# Nanobody substitutions against a bacterial L-threonylcarbamoyladenylate synthase

Target, L-threonylcarbamoyladenylate synthase: MKSCETSVDLAVEHLRQGHIVAFPTETYYGLAVDPDNQSAVERLFALKNRPVDKPLLLLIENTTQLRNLVSMVPQDFKPLMDKHWPGPLTLVFPALDSVSPKITAGSKTVGVRISPHPIAARLVQKFGKPITATSANLSGKPPAKTALEISTMFVSDIDFILDGGETTAGLCSTIVGLKGSQLIVIRQGEIDIFAA

Starting binder, a 119-residue nanobody: DVQLVESGGGLVQAGGSLRLSCAASGFTYNILWSYWGRQAPGKGREWVSGIRDRGSSTYYADSVKGRFTISRDNAKNTLYLQMNNLKPEDTALYYCARQGVGPSPNIYWGQGTQVTVSS

Modelled complex:
Amino acid sequence: MKSCETSVDLAVEHLRQGHIVAFPTETYYGLAVDPDNQSAVERLFALKNRPVDKPLLLLIENTTQLRNLVSMVPQDFKPLMDKHWPGPLTLVFPALDSVSPKITAGSKTVGVRISPHPIAARLVQKFGKPITATSANLSGKPPAKTALEISTMFVSDIDFILDGGETTAGLCSTIVGLKGSQLIVIRQGEIDIFAA
Amino acid sequence: DVQLVESGGGLVQAGGSLRLSCAASGFTYNILWSYWGRQAPGKGREWVSGIRDRGSSTYYADSVKGRFTISRDNAKNTLYLQMNNLKPEDTALYYCARQGVGPSPNIYWGQGTQVTVSS
């Protein structure tokens, strides 16, 4: 307990300093920065060689944090949130204008998830605001499942690694959005939103 | 194998200065950052300062900014904390820490050195 709490406290301090933190989730390891720190977000894109037109997904602690991210919660999302959150489902909401274009990639939308992984949840809770959650991988490589894979892949280009052991999922999160008023599956992961 | 040994603590009057050292040995893993933390009696641990293994990046807790300076000597594998303008609330056990990254990244801790600031 003490050792885990002090590691999360260090990770939070790194996030406050605009640093990049690797952390485990219920799917794969993710990379976190403070989404309000523009140079940290730019550093994250550069680290991954990520195209600027690809949005970054966010983790939140609970649904009250949506009020600072989204302009509305679609009615069709409410049953999905109730059924699947916390869980490996990312929902793409209409974004508030205050959400950085570097996060939205100009789409005016923001992808959000509540992770059930105890370390990811604690990190978001202690940071007190959303964090980014892009997969910990280089272009063309599988996402990292262990801290060793992150260290090998990124060497000294990240600042801190929260080690949660090996992640167990074989799939990324399911991503669901809207086209008009209709639910669409943007990426199929483990969650099937049409199953009973 | 891995050892962190702090030194330089002691009793000092408010307004005084101390320099802490942390000698490291036995590390075979990548080191990303090194840190100083402290724990006062009856209080939780507090991270005081950190320094990146490469480059010049540092951070400081708000309570010590402008008074404390972290540094390292990589040739001696030693971490330092220069503490100036000490206050009674700086009284604590000071310890250094490092994250090693290998098969299982761990945070390695020293035993600590006591700093007592009298008014």

The site joins two parts of the target: a mostly helical stretch from T6 to H19, and a helix and loop from A147 to I161. Numbering is sequential along each chain, with no antibody scheme, and all substitutions are in the binder. Structures and binding effects alike are computed, and none has been tested experimentally. Each trial starts from the parent sequence, the best design so far.

## Trial 1: L32Y

L32 in CDR1 rests against target D159 and I161. Modeling L32Y suggests poorer binding. The tyrosine adds contact with target V155 and S156, including a hydrogen bond to the V155 backbone, but binder R52 loses its bond to the target I158 backbone. The larger ring may disturb its neighbor.

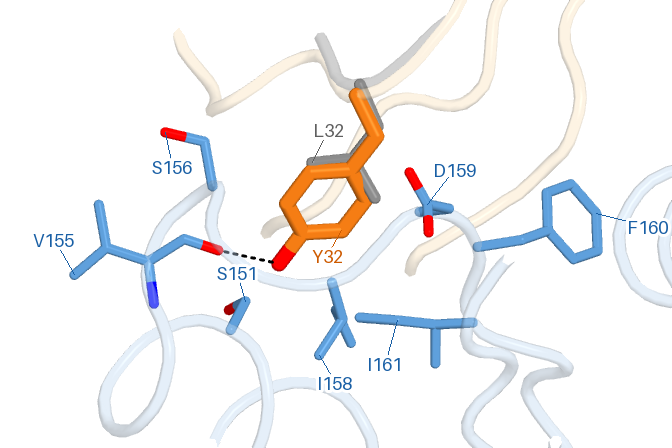
L32Y near target V155, S156, D159 and I161, with the old side chain gray, the new one orange and target residues blue. In every panel, a dashed line is a polar contact in that particular model; the description keeps to bonds found in a majority of the models.

## Trial 2: R52T and P105R

R52 in CDR2 forms a salt bridge with target D159 and hydrogen bonds to the S156 and I158 backbones. P105 in CDR3 touches target A147. The pair is predicted to impair binding severely. No reliable pose emerges; losing the arginine's polar contacts is a plausible cause, though either substitution could contribute.

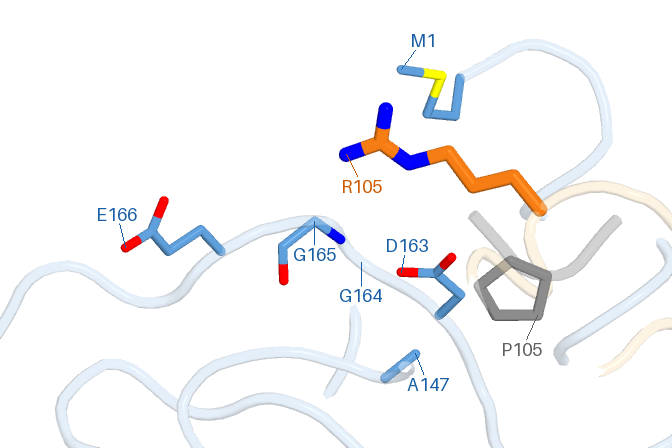
P105R with target A147, D163 and E166.

## Trial 3: L32Y and Q99M

L32 contacts target D159 and I161, while Q99 in CDR3 lies against target F160 and hydrogen bonds to the I161 backbone. For predicted binding, the combination is very harmful, and the binder's placement is uncertain. L32Y alone costs less, which suggests that removing the glutamine amide adds to the damage.

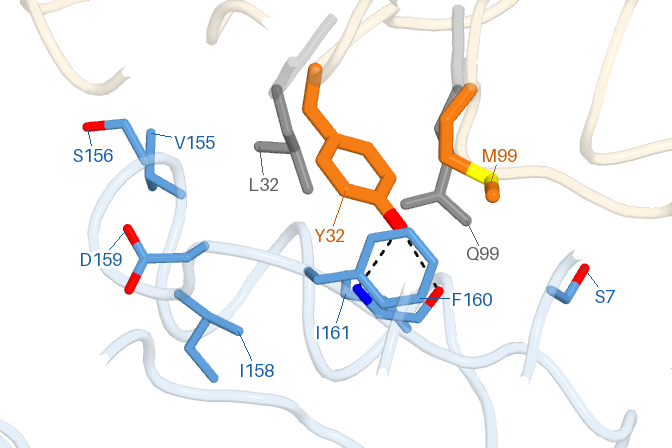
L32Y and Q99M with target D159, F160 and I161.

## Trial 4: R52Y

R52, which holds target D159 and the nearby loop backbone, now changes alone. The binder bearing R52Y is expected to stick far less well than the parent sequence. It has no dependable pose, but tyrosine cannot supply a positive charge, so the missing salt bridge probably matters.

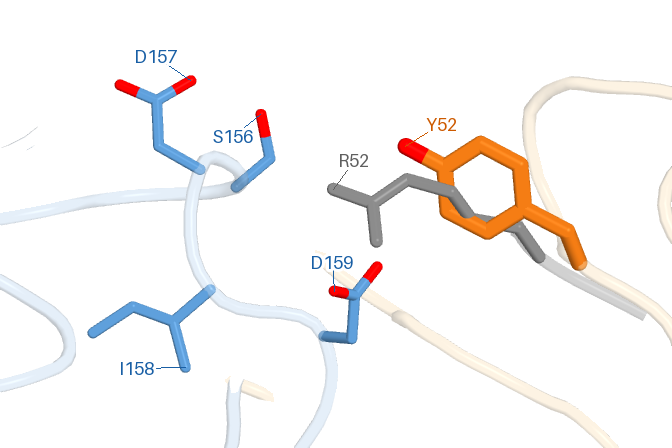
R52Y beside target S156 through D159.

## Trial 5: T28G and I107L

T28 in CDR1 has no consistent target contact, and I107 in CDR3 touches target S7 and F160. Modeling the pair suggests better binding, and both substitutions enter the parent sequence.

G28 also makes no lasting contact, while L107 sits against target L10 and F160. Binder L32 gains target S156, and binder Q99 loses its hydrogen bond. Leucine may fit the hydrophobic patch better, but its effect cannot be separated from the glycine's.

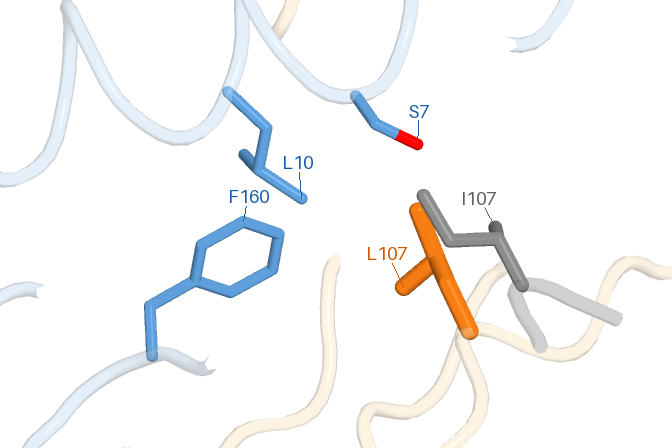
I107L with target S7, L10 and F160.

## Trial 6: Q99I

In the new parent sequence, Q99 leans on target F160. The prediction for Q99I is a large impairment, with no trustworthy pose. A β-branched side chain may fit poorly here, and it cannot remake the hydrogen bond to target I161 seen at the start.

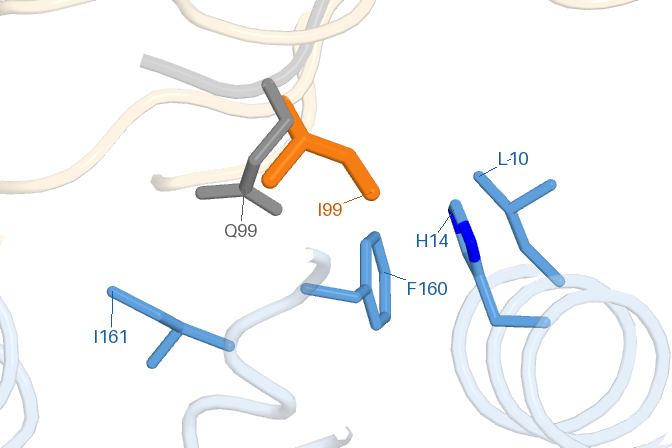
Q99I laid onto the earlier design's pose, with target L10, H14, F160 and I161.

## Trial 7: W33T and V101D

W33 in CDR1 covers target H14, H19 and D159 and hydrogen bonds to D159. V101 in CDR3 touches target S151. For computed binding, the changes are strongly detrimental, and the binding geometry is unresolved. Threonine removes a broad ring and aspartate adds charge near an acidic loop; either could be responsible.

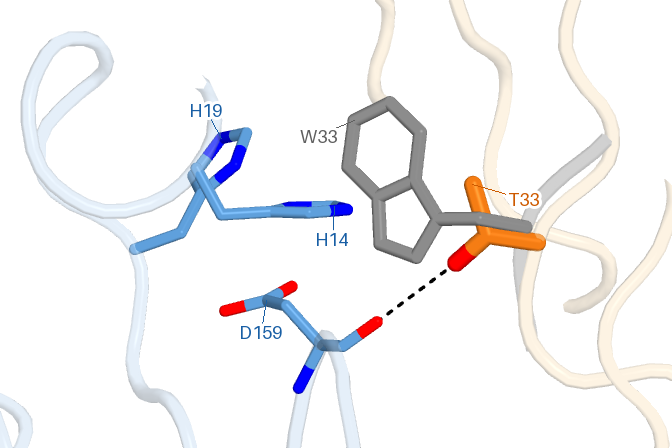
W33T with target H14, H19 and D159.

## Trial 8: Y35R

Y35 in CDR1 contacts target L10 and H14 and hydrogen bonds to the histidine. With Y35R, the binder is predicted to hold far more weakly than the parent sequence. It cannot be placed reliably, but a flexible, charged side chain seems ill suited to lying against target L10.

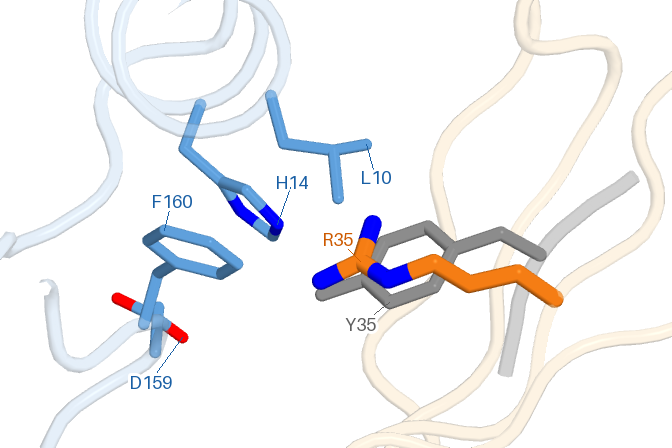
Y35R with target L10, H14, D159 and F160.

## Trial 9: N106I

N106 in CDR3 only grazes target D163. Modeling N106I suggests essentially unchanged binding, so the parent sequence stays. Isoleucine is just as peripheral, which may explain the indifference. Binder Q99 gains packing and a hydrogen bond with target I161, without evident benefit.

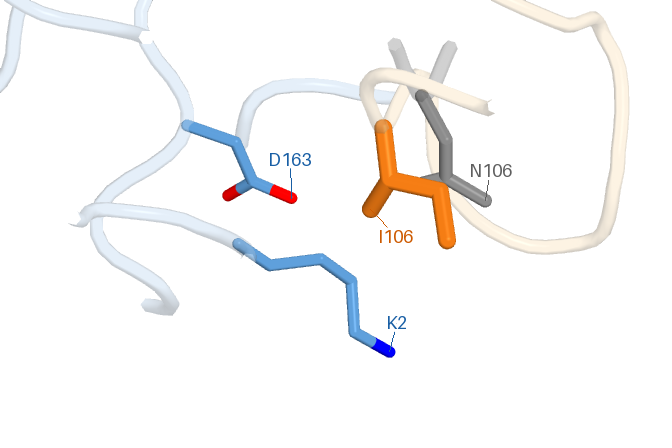
N106I with target K2 and D163.

## Trial 10: W33L and G102H

W33 spans target H14, H19 and D159, and the backbone of G102 in CDR3 hydrogen bonds to target S151. The expected effect is a severe impairment. No convincing complex forms in the model. Leucine lacks the indole's breadth and hydrogen bond donor, and histidine may crowd the glycine's position.

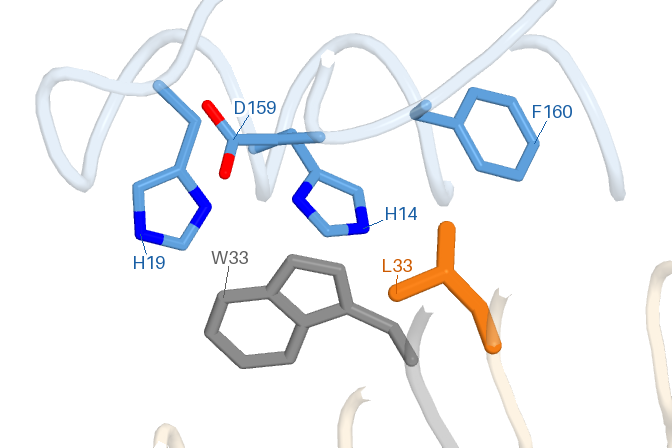
W33L with target H14, H19, D159 and F160.

## Trial 11: V101L and N106G

V101 meets target S151, and N106 brushes target D163. For predicted binding, the pair is beneficial, and both are carried forward.

L101 keeps the contact with target S151, while G106 has no regular partner. Binder L32 gains target I158 and D159, and binder P105 gains target L148. A longer side chain and a more flexible backbone may help CDR3 settle, though neither is tested alone.

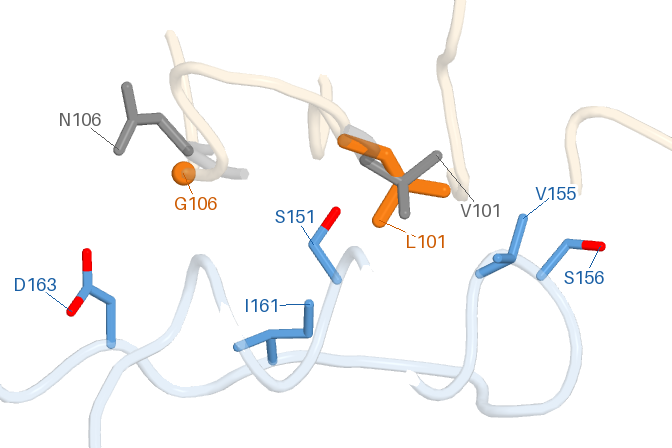
V101L and N106G with target S151, V155 and D163.

## Trial 12: L101H

L101 lies against target S151. The binder bearing L101H is expected to stick less well than the parent sequence. Histidine shifts to target V155 and hydrogen bonds to its backbone, while binder L32 loses target I158 and binder P105 loses target S151. The new bond apparently does not repay the lost packing.

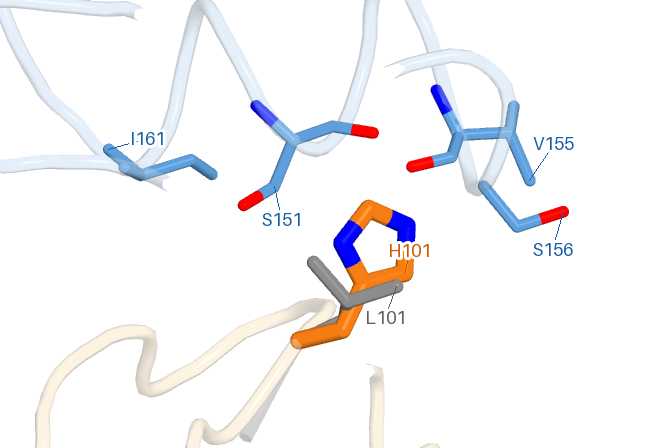
L101H with target S151, V155 and S156.

## Trial 13: L32I and W33Y

L32 touches target S156, I158 and D159. W33 covers target H14, H19 and D159 and bonds to the D159 backbone. Modeling the pair suggests much poorer binding. I32 retains only target D159, and Y33 keeps the packing partners but loses the hydrogen bond. Even conservative changes seem to spoil the fit to this loop.

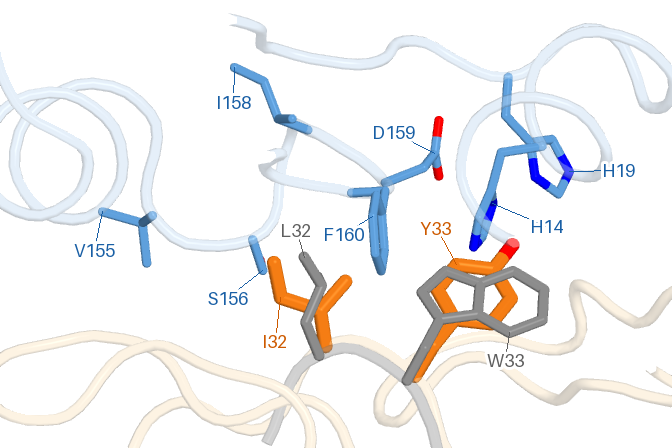
L32I and W33Y with target H14, H19, S156, I158 and D159.

## Trial 14: Y59L

Y59 in CDR2 contacts target E13. The prediction for Y59L is a large improvement, and it joins the parent sequence.

L59 lies against target E13, H14 and Q17. In the binder framework, R45 gains a backbone hydrogen bond to target T6, and W47 trades target T6 for E13. Binder P105 loses target S151. The smaller leucine probably nestles against the nonpolar parts of the helix's side chains and lets the framework reseat.

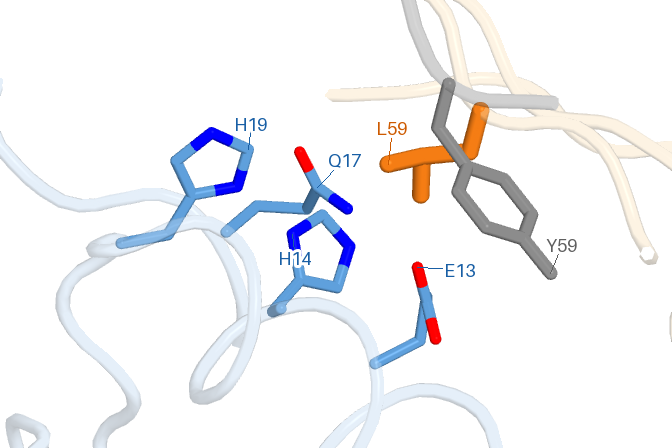
Y59L with target E13, H14, Q17 and H19.

## Trial 15: W33M and R52H

W33 covers target H14 and H19 and hydrogen bonds to D159, while R52 pairs with target D159 and bonds to the S156 backbone. For modeled binding, the changes are very harmful. M33 keeps only target H14, and H52 scarcely reaches the loop. Losing both polar links to target D159 is the likely cause.

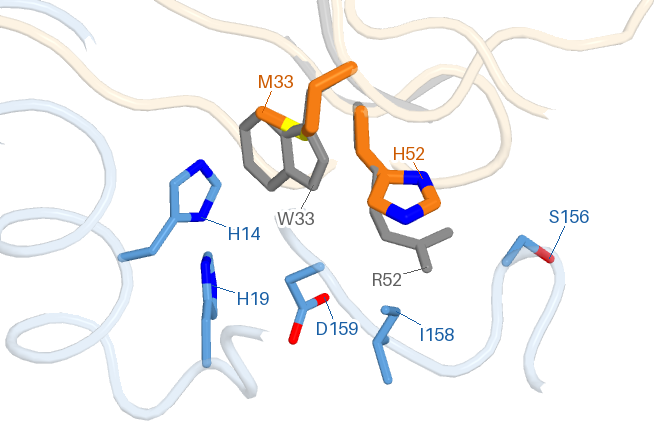
W33M and R52H with target H14, H19, S156 and D159.

## Trial 16: R52Q and L107Q

R52 engages target S156 and D159, while L107 now lightly touches target S7, L10 and F160. This variant is predicted to hold far more weakly than the parent sequence.

Q52 only skims target D159, binder W33 loses its bond to that residue, and binder L32 loses target I158. Q107 hydrogen bonds to target S7 and contacts F160, which apparently cannot offset the missing salt bridge.

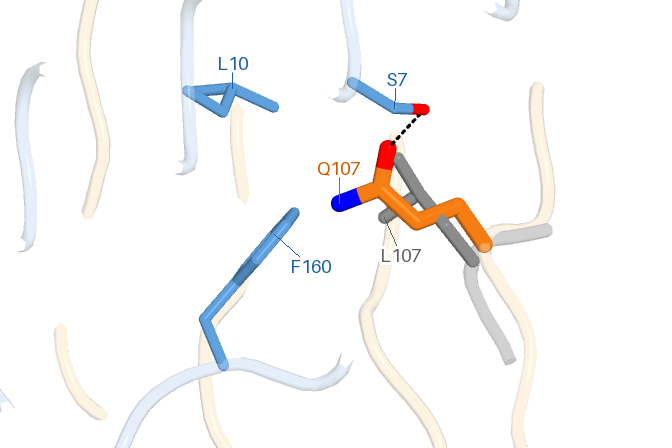
L107Q with target S7, L10 and F160.

## Trial 17: Y35W

Y35 rests on target L10 and F160 and hydrogen bonds to H14. Modeling Y35W suggests much poorer binding. Tryptophan touches target L10 and H14 without the hydrogen bond. Binder L32 and L59 gain contacts, but R45, W47 and L59 lose their links to target T6, D9 and E13, respectively. The bulkier ring may shift the binder along the helix.

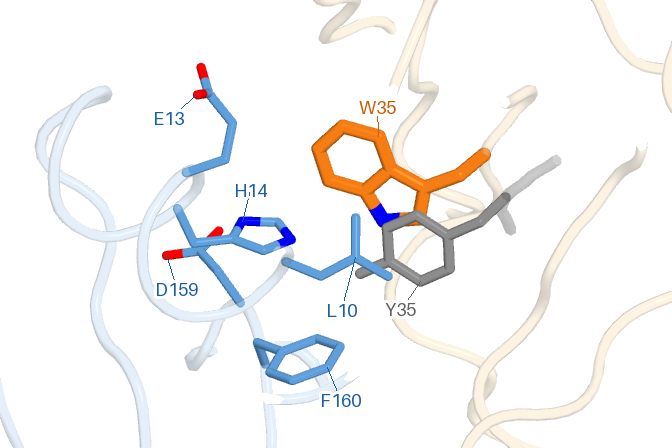
Y35W with target L10, H14 and F160.

## Trial 18: L59Y and P103D

L59 contacts target E13, H14 and Q17, and P103 in CDR3 just reaches target L148. The computed result is a large impairment. Y59 retains only target E13, D103 has no stable contact, and binder W33 and R45 lose their hydrogen bonds. Reversing trial 14 could account for the drop, although P103D may contribute.

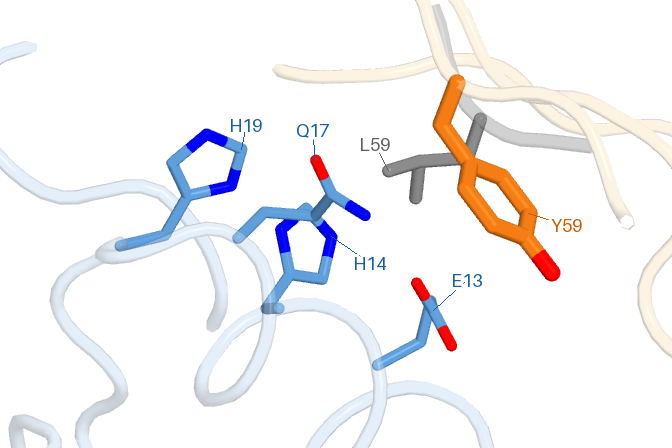
L59Y with target E13, H14, Q17 and H19.

## The resulting design

The best design overall comes from trial 14 and carries T28G, Y59L, V101L, N106G and I107L. It is predicted to bind far better than the start, with a confidently modeled interface.

Final sequence: DVQLVESGGGLVQAGGSLRLSCAASGFGYNILWSYWGRQAPGKGREWVSGIRDRGSSTLYADSVKGRFTISRDNAKNTLYLQMNNLKPEDTALYYCARQGLGPSPGLYWGQGTQVTVSS

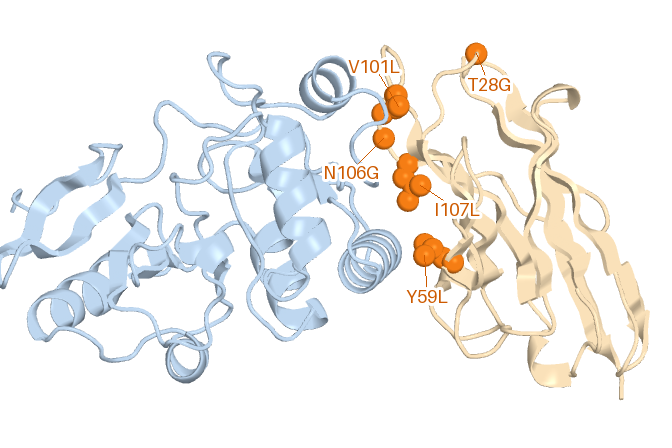
The final complex, with the target pale blue, the binder pale orange and side chains that differ from the start as orange spheres.

## What this target wants from a binder

The predictions favor a core that combines packing with precise polar contacts. Binder R52 supplies a positive charge for target D159, Y35 a ring and hydroxyl for target L10, F160 and H14, and Q99 an amide for the target I161 backbone. Binder W33 appears to need its indole to span target H14, H19 and D159, though it is only changed alongside other residues.

Around this core, the models favor leucine, most clearly at binder position 59 against the helix, and also at 32 and 101 against the target's S151 to D159 stretch. Support for binder L107, G28 and G106 comes only from paired substitutions. Framework R45, W47 and W109 line the target's first helix, while binder G102 and P105 meet the other helix of the site.

The predictions argue against removing the charge at binder position 52, placing larger rings at 32, 35 or 59, putting arginine at 35, or trading established contacts for an isolated new hydrogen bond.